Mutations in an antibody Fv modelled against a Bacteroidota acylphosphatase

Target sequence: MNSVSRVRIVITGNAQRVGFRHRAFQAAVALGITGKAMYVDQSLVIEAEGNDSDLGMFISWCHKGPAGSVIDNIEVVAIEKLHSKSFDIVSGVLAAKPLVTINV

Starting antibody sequence: VH: QVQLLQSGAELVRPGSSVKISCKASGYTFTDYDMHWVKQRPGQGLEWIGQIRPANGNTHYNGNFRDKATLTADKSSSTAYMHLSSLTSEDSAVYFCAREDSSSFALDYWGQGTLVTVSA VL: DIQMTQSPASLSVSVGETVTITCRASENIYKLLIWYQQKQGKSPQLLVYAADNLADGVPSRFSGSGSGTQYSLKINSLQSEDFGSYYCQHLLTPPGTFGAGTKLEIK

The two are predicted to dock like this:
């Protein structure tokens, strides 16, 4: 069954100085992933939506990151689908808010 | 055409160390992560760790974090694994394997390097 | 760490039979499940990637399936060259753990 899922990926480490958002956009387009990427304080937050195997490949890509990245931790949590039509880059850096973890 | 050629068998004493090489040819070395895998005689495959040759970033299995050190030499297209403080539990065949960026799988494997730790 | 539970540990079967090997992940691996074949004394060889894609040169009698946490490798009409050991692995997130293996022996 090729179901569509959505995940939130929270990446900590040296993500902001190496163009991680834009490289994530390029990887998402190549894999057919929709959603968005944004910086929240010291973290890169990506919401990614797609079929299971494309999401798996995208998650695996995130662990590698672009050249120059230092990844301290990656957390992946299933979240509700939004039926996104594109992968968007949210400009700027957002202030952190308490995050709600959703178990699947 | 893709080839991973590993260094030859090692017979070593307990408490010593060994460095295994894995020379890559037939592809752009810095474009693919290199993985290392242990196999004890008659046993299954155990993941040791991986390295990104382009920048030297590594990930390790926790069981090997104090045992194995992975490095890569871009100029010679060679990956290395250093095993320290050897015991009989380290006697095994060690493989290097390339992770393909399209399939996200280990598509080419070295021939394996036998390490025998004996008193 | 994601644990991979592979079964059965061994099978004794005859040429021409159909076999199924299973692999269960401790959490969702988003179909990033790989199957390898290893003949005695040789390096592992890639059979299936992303759960259900055959690697180049792999005979069509092999097939992979599954999603979420449960995956299978099926070999239809077993041939003499198919005997050996089979391993699953995930590469979703480090460490990329292997299943314990399935030894396929001739009856």
């Amino acid at each position: 069954m090729n179901s569509v899922s959505r995940v939130r990926i929270v990446i900590t480490g040296n993500a902001q100085r190496v163009g991680f958002r834009h490289r994530a956009f390029q990887a998402a387009v190549a894999l057919g992933i929709t959603g968005k990427a944004m910086y929240v304080d010291q973290s890169l937050v990506i919401e990614a939506e797609g079929n299971d195997s494309d999401l798996g490949m995208f998650i695996s890509w995130c662990h590698k990151g672009p050249a120059g990245s230092v990844i301290d931790n990656i957390e992946v949590v299933a979240i509700e689908k939004l039926h996104s039509k594109s992968f968007d880059i949210v400009s700027g850096v957002l202030a952190a808010k308490p995050l709600v973890t959703i178990n699947v | 055409q893709v080839q991973l050629l590993q260094s030859g068998a090692e017979l070593v004493r307990p408490g010593s160390s060994v460095k295994i090489s894995c020379k890559a040819s037939g592809y752009t070395f810095t474009d693919y992560d290199m993985h290392w895998v242990k196999q004890r005689p008659g046993q299954g495959l155990e993941w040791i760790g991986q390295i990104r040759p382009a920048n030297g970033n590594t990930h390790y299995n926790g069981n090997f974090r104090d045992k194995a050190t992975l490095t890569a030499d871009k100029s010679s297209s060679t990956a290395y694994m250093h095993l320290s403080s050897l015991t009989s539990e380290d006697s095994a065949v060690y493989f290097c394997a390339r992770e393909d960026s399209s399939s996200f799988a280990l598509d080419y494997w070295g021939q394996g390097t036998l390490v025998t730790v004996s008193a | 760490d994601i644990q991979m539970t592979q079964s059965p540990a061994s099978l004794s079967v005859s040429v021409g039979e159909t076999v199924t090997i299973t692999c269960r992940a401790s959490e969702n691996i988003y179909k990033l499940l790989i199957w390898y074949q290893q003949k005695q004394g040789k390096s592992p060889q890639l059979l299936v990637y992303a759960a259900d894609n055959l690697a180049d040169g792999v005979p069509s009698r092999f097939s992979g399936s599954g999603s979420g946490t449960q995956y299978s490798l099926k070999i239809n009409s077993l041939q003499s060259e198919d005997f050996g050991s089979y391993y699953c692995q995930h590469l979703l997130t480090p460490p990329g753990t292997f299943g314990a293996g399935t030894k396929l022996e001739i009856k």

The site on the acylphosphatase, from an unclassified Bacteroidota organism, comprised the helix running from Asp52 to Lys64, the loop after it, and nearby strand residues including Val7. The antibody's light chain lay along the helix, while its heavy chain gathered around Lys64, where H:Glu99 formed a salt bridge. The prefixes H: and L: mark heavy- and light-chain residues, numbered sequentially along each chain, and target residues have no prefix. All structures and effects on binding described here were computed, and none was measured.

The first round put glutamine in place of H:Phe104, a CDR-H3 residue that packed against Met57 and Ser60. The prediction was essentially unchanged. Glutamine hydrogen-bonded to Ser60, L:Tyr30 gained contact with Gly56, and H:Asp33 stopped packing on Lys64. The polar bond may have compensated for the lost ring packing, but the mutation was not kept.

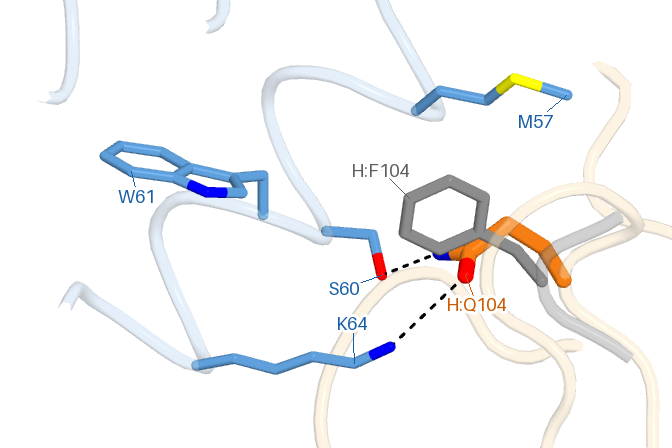
Glutamine in place of H:Phe104 near Met57, Ser60, Trp61 and Lys64, with the old side chain gray, the new one orange and target residues blue. Throughout, dashed lines are the polar contacts of just the one model drawn; the text counts only contacts that most of the models share.

Leucine was next tried in place of L:Tyr30, which rested on Val7 and Ile59 from CDR-L1. This variant came out behind the starting design in the prediction. Leucine touched Asp52 and Gly56 instead, and H:Phe104 picked up Trp61. The shorter side chain probably could not reach the hydrophobic patch that the ring had covered.

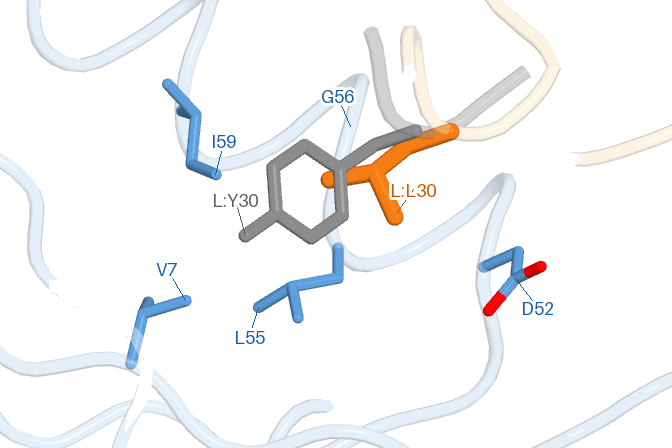
Leucine in place of L:Tyr30, with target Val7, Asp52, Leu55, Gly56 and Ile59.

Lysine in place of L:Tyr30 changed the same contact with Val7 and Ile59. By the model, it was far less likely to bind, and no reliable pose emerged. A flexible, charged side chain is presumably a poor cover for these nonpolar residues.

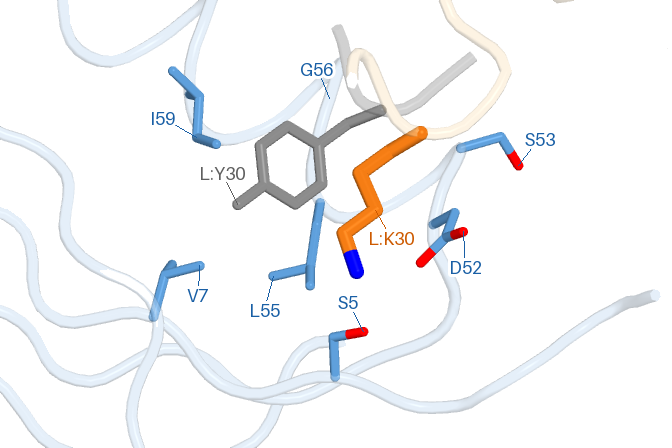
Lysine in place of L:Tyr30, laid onto the earlier design's pose, with target Ser5, Val7, Asp52, Ser53, Leu55, Gly56 and Ile59.

Round four placed leucine at H:Phe104, the ring against Met57 and Ser60. It scored below the starting design. Leucine held only Met57, while L:Leu32 lost Met57 and H:Asp33 lost its packing on Lys64. Engaging Ser60 seemed to matter here, since phenylalanine and glutamine both did so and leucine did not.

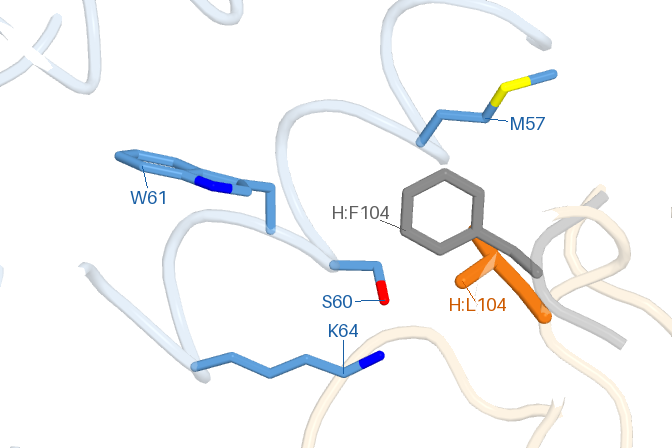
Leucine in place of H:Phe104, with target Met57, Ser60, Trp61 and Lys64.

In CDR-L3, leucine went in place of L:Pro94, which packed on His63. The two designs came out about level in the prediction, so proline stayed. Leucine only grazed Lys64, and H:Asp33 exchanged its packing on that lysine for a salt bridge. Either the proline contact was worth little or the new charge pair offset its loss.

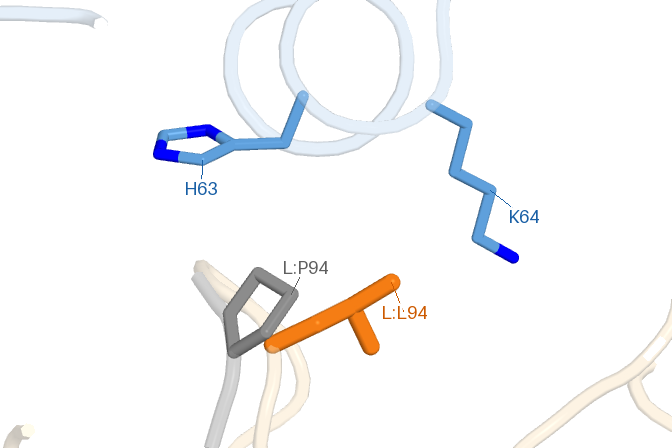
Leucine in place of L:Pro94, with target His63 and Lys64.

The following round introduced phenylalanine in place of L:Leu92, which sat against Gly56 and Ile59. The variant fell far behind in the prediction and could not be placed with confidence. Glycine lets a partner approach a helix closely, and a rigid ring may have been unable to fit where leucine did.

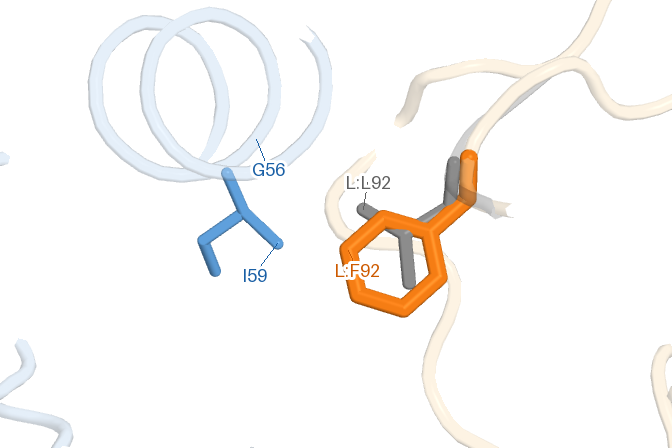
Phenylalanine in place of L:Leu92, with target Gly56 and Ile59.

Aspartate was then put in place of H:Arg52, a CDR-H2 residue that packed on Lys64 and hydrogen-bonded to the backbone of Lys64 and Gly65. The modelled likelihood of binding hardly moved, and the mutation was not kept. Aspartate made no lasting contact with the target, while L:Lys31 gained a hydrogen bond to Asn2. The arginine's bonds appeared dispensable in this design, or their loss was balanced elsewhere.

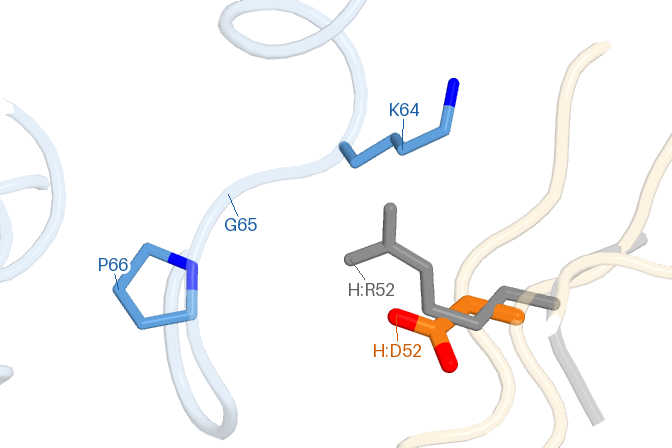
Aspartate in place of H:Arg52, with target Lys64, Gly65 and Pro66.

Round eight tested tyrosine in place of L:Leu91, whose backbone hydrogen-bonded to Ser60. It scored far below the starting design, with no dependable pose. Although the bond did not involve the side chain, a bulkier group could have disturbed the loop that presented it.

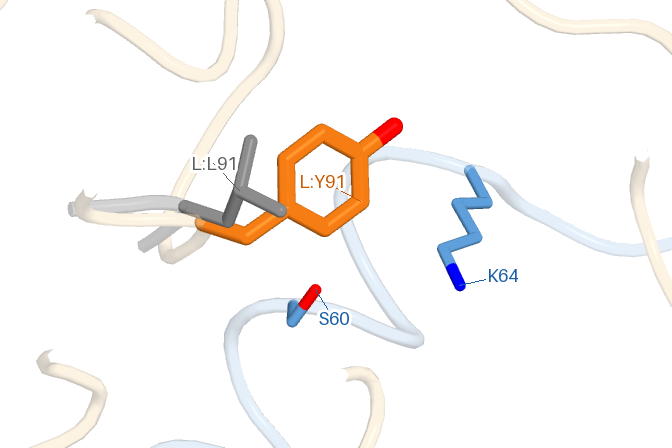
Tyrosine in place of L:Leu91, with target Ser60 and Lys64.

Tyrosine was also tried in place of L:Leu92, the residue against Gly56 and Ile59. The model rated this variant less likely to bind. Tyrosine kept Ile59 but not Gly56, which L:Tyr30 now touched, and H:Asp33 no longer packed on Lys64. Both aromatic residues thus seemed to fit less well than leucine, although the contacts did not explain why tyrosine cost less than phenylalanine.

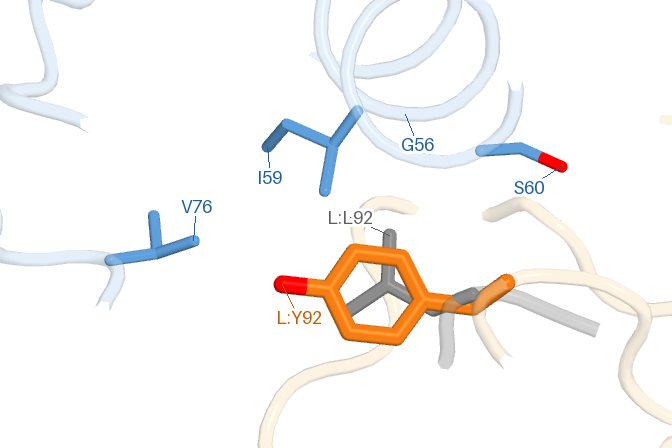
Tyrosine in place of L:Leu92, with target Gly56, Ile59, Ser60 and Val76.

Next came tryptophan in place of H:Phe104, over Met57 and Ser60. The predicted chance of binding dropped sharply, and the model settled on no convincing pose. The double ring was probably too large for a space that accepted phenylalanine or glutamine.

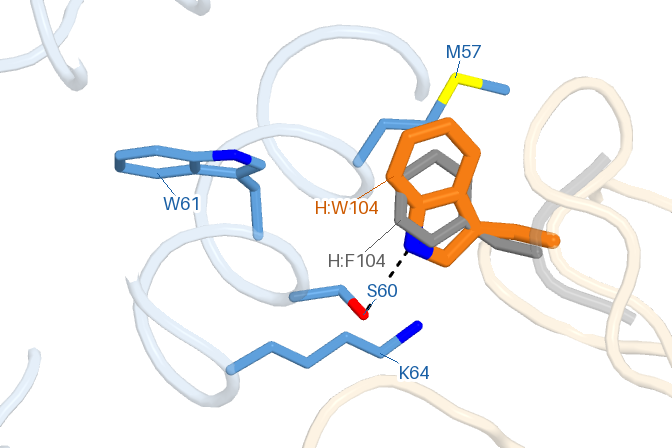
Tryptophan in place of H:Phe104, with target Met57, Ser60, Trp61 and Lys64.

Phenylalanine in place of L:Leu91 revisited the residue whose backbone bonded to Ser60. This design came out behind in the prediction. The bond survived, but L:Leu32 lost Gly56 and H:Asp33 lost its packing on Lys64. A ring here may have displaced its neighbors, with tyrosine's extra hydroxyl adding to the strain.

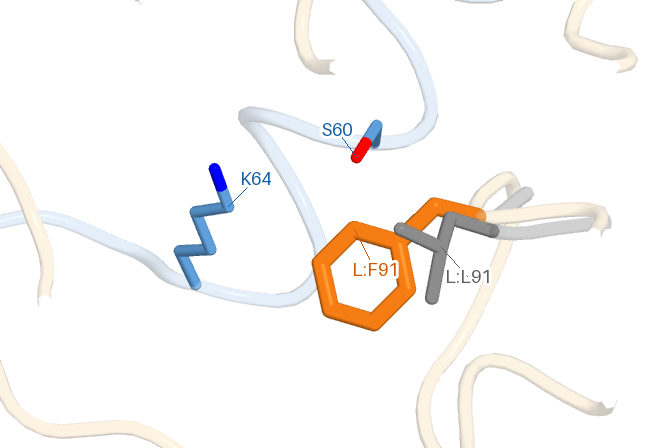
Phenylalanine in place of L:Leu91, with target Ser60 and Lys64.

Round twelve put tryptophan in place of L:Leu32, which lay on Gly56 and Met57. It was much less likely to bind, by the model, and its pose was unresolved. As at L:Leu92, the close approach to Gly56 probably left little room for a large ring.

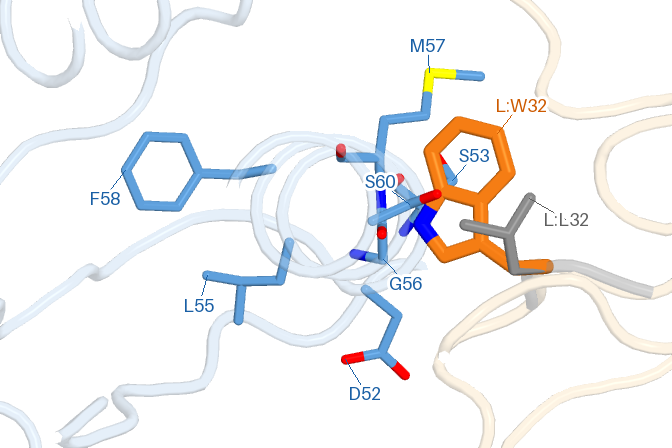
Tryptophan in place of L:Leu32, laid onto the earlier design's pose, with target Asp52, Ser53, Leu55, Gly56, Met57, Phe58 and Ser60.

Glutamate was tested in place of H:Arg52, with its Lys64 packing and its bonds to the backbone of Lys64 and Gly65. The variant scored about the same, leaving the starting sequence as the best design so far. Glutamate merely brushed Lys64, and H:Asp33 lost its packing there. Like aspartate, it formed no salt bridge with the lysine, which may be why the opposite charge brought no gain.

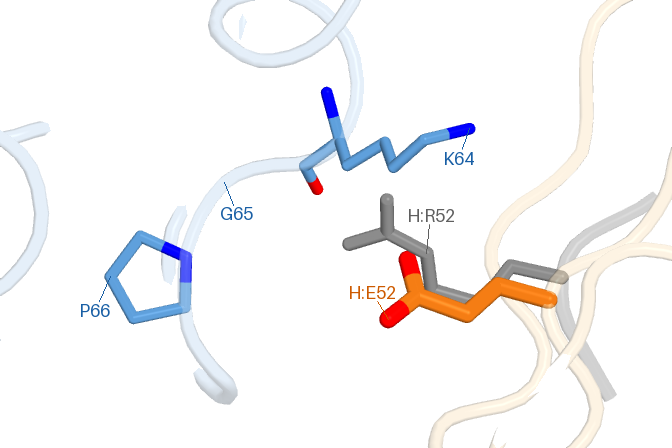
Glutamate in place of H:Arg52, with target Lys64, Gly65 and Pro66.

Arginine then went in place of L:Thr93, which both packed on and hydrogen-bonded to His63. The variant scored above the starting design and became the best design so far. Arginine packed on His63 without the hydrogen bond. L:Tyr30 gained Gly56 and L:Lys31 bonded to Asn2, while L:Pro94 left His63 and H:Asp33 stopped packing on Lys64. The long side chain may have lain more favorably against the histidine ring, but the contacts did not settle the cause, as both gained contacts had appeared earlier without benefit.

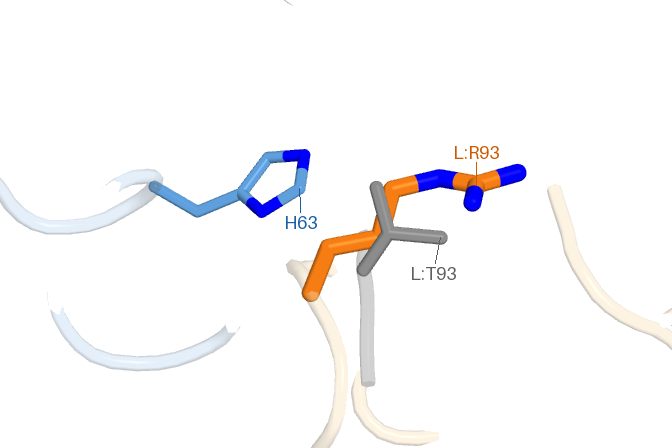
Arginine in place of L:Thr93, with target His63.

On that background, serine was introduced in place of L:Lys31, which packed on Asp52 and Ser53 and hydrogen-bonded to Asn2. By the model, the result was more likely to bind, and the mutation was carried forward. Serine retained the packing and gave up the Asn2 bond. A small polar residue may have suited the start of the helix better than a long, mobile lysine, which had formed no salt bridge with Asp52.

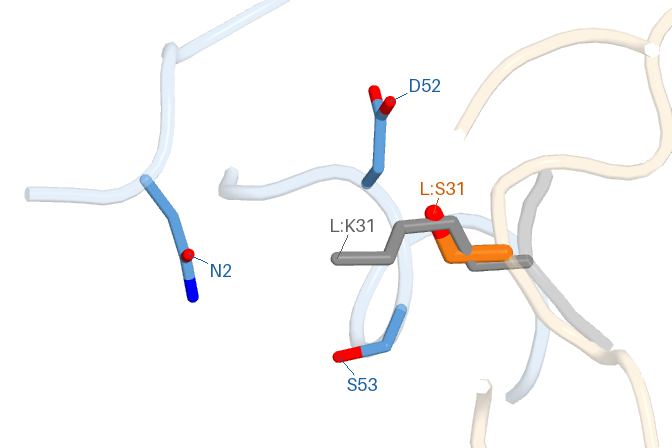
Serine in place of L:Lys31, with target Asn2, Asp52 and Ser53.

With both light-chain mutations present, glutamate was again tried in place of H:Arg52, which now packed on Lys64 and bonded to the Gly65 backbone. It came out behind the best design so far in the prediction, so arginine remained. Glutamate again scarcely reached Lys64, although H:Asp33 formed a salt bridge with it. An acid cannot donate the hydrogen bond that arginine did, but the contacts did not show why this loss should count here and not earlier.

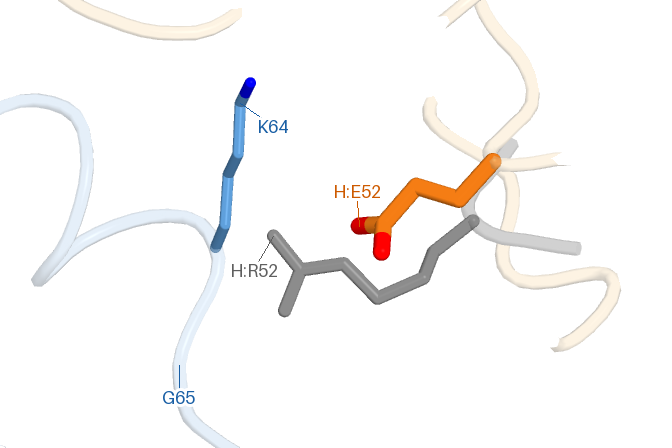
Glutamate in place of H:Arg52, with target Lys64 and Gly65.

Round seventeen put aspartate in place of H:Asn55, a CDR-H2 residue in only marginal contact with Ala67 and Gly68. This variant scored above the best design so far and was kept. Aspartate packed on Ala67, and H:Arg52 traded its packing on Lys64 for a hydrogen bond to the Pro66 backbone. The new negative charge may have helped orient the nearby arginine toward the target loop.

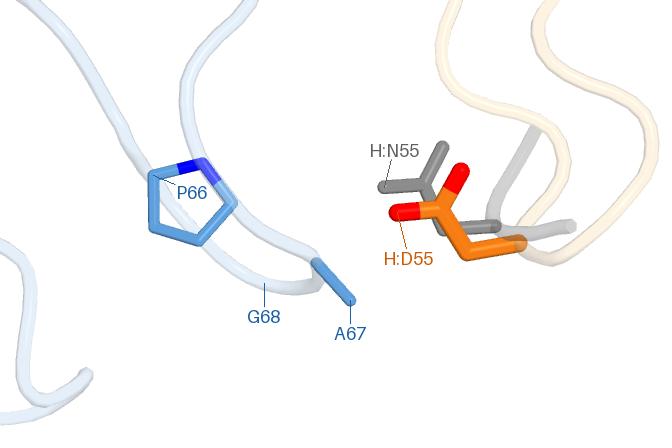
Aspartate in place of H:Asn55, with target Pro66, Ala67 and Gly68.

The best design overall combined L:Arg93, L:Ser31 and H:Asp55. It had a confidently modelled interface and was far more likely to bind than the starting design, by the model.

Final antibody sequence: VH: QVQLLQSGAELVRPGSSVKISCKASGYTFTDYDMHWVKQRPGQGLEWIGQIRPADGNTHYNGNFRDKATLTADKSSSTAYMHLSSLTSEDSAVYFCAREDSSSFALDYWGQGTLVTVSA VL: DIQMTQSPASLSVSVGETVTITCRASENIYSLLIWYQQKQGKSPQLLVYAADNLADGVPSRFSGSGSGTQYSLKINSLQSEDFGSYYCQHLLRPPGTFGAGTKLEIK

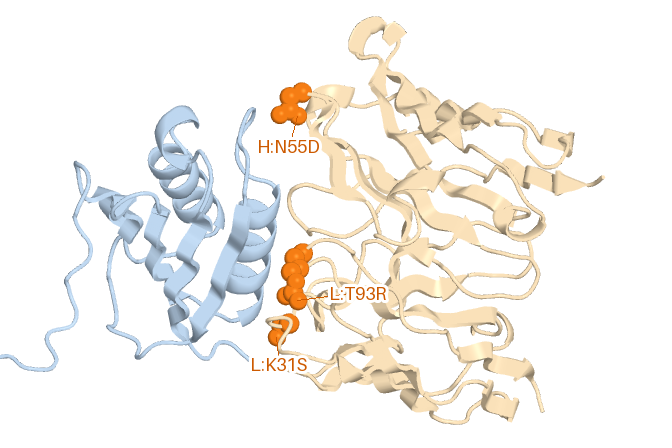
The whole final complex, with the target pale blue, the antibody pale orange and the side chains that differ from the start shown as orange spheres.

The predictions favored a binder that fitted the target helix closely with side chains of limited bulk. The core was tyrosine at L:30 over Val7, Gly56 and Ile59, leucines at L:32 and L:92 around Gly56, and leucine at L:91 with its backbone bonded to Ser60. H:104 was best served by a side chain that engaged Ser60, either phenylalanine, which also covered Met57, or glutamine. At the edges, the model preferred a small serine at L:31 beside Ser53, arginine at L:93 against His63, and aspartate at H:55 on Ala67, accompanied by arginine at H:52 bonding to the backbone of Gly65 and Pro66. The salt bridge from H:Glu99 to Lys64 persisted, although its importance was not tested.

The predictions argued against aromatic replacements for the leucines at L:32, L:91 and L:92, leucine or lysine at L:30, and leucine or tryptophan at H:104. They also disfavored glutamate at H:52 once the light-chain mutations were in place, so a mutation that is neutral in one design is worth rechecking in the next.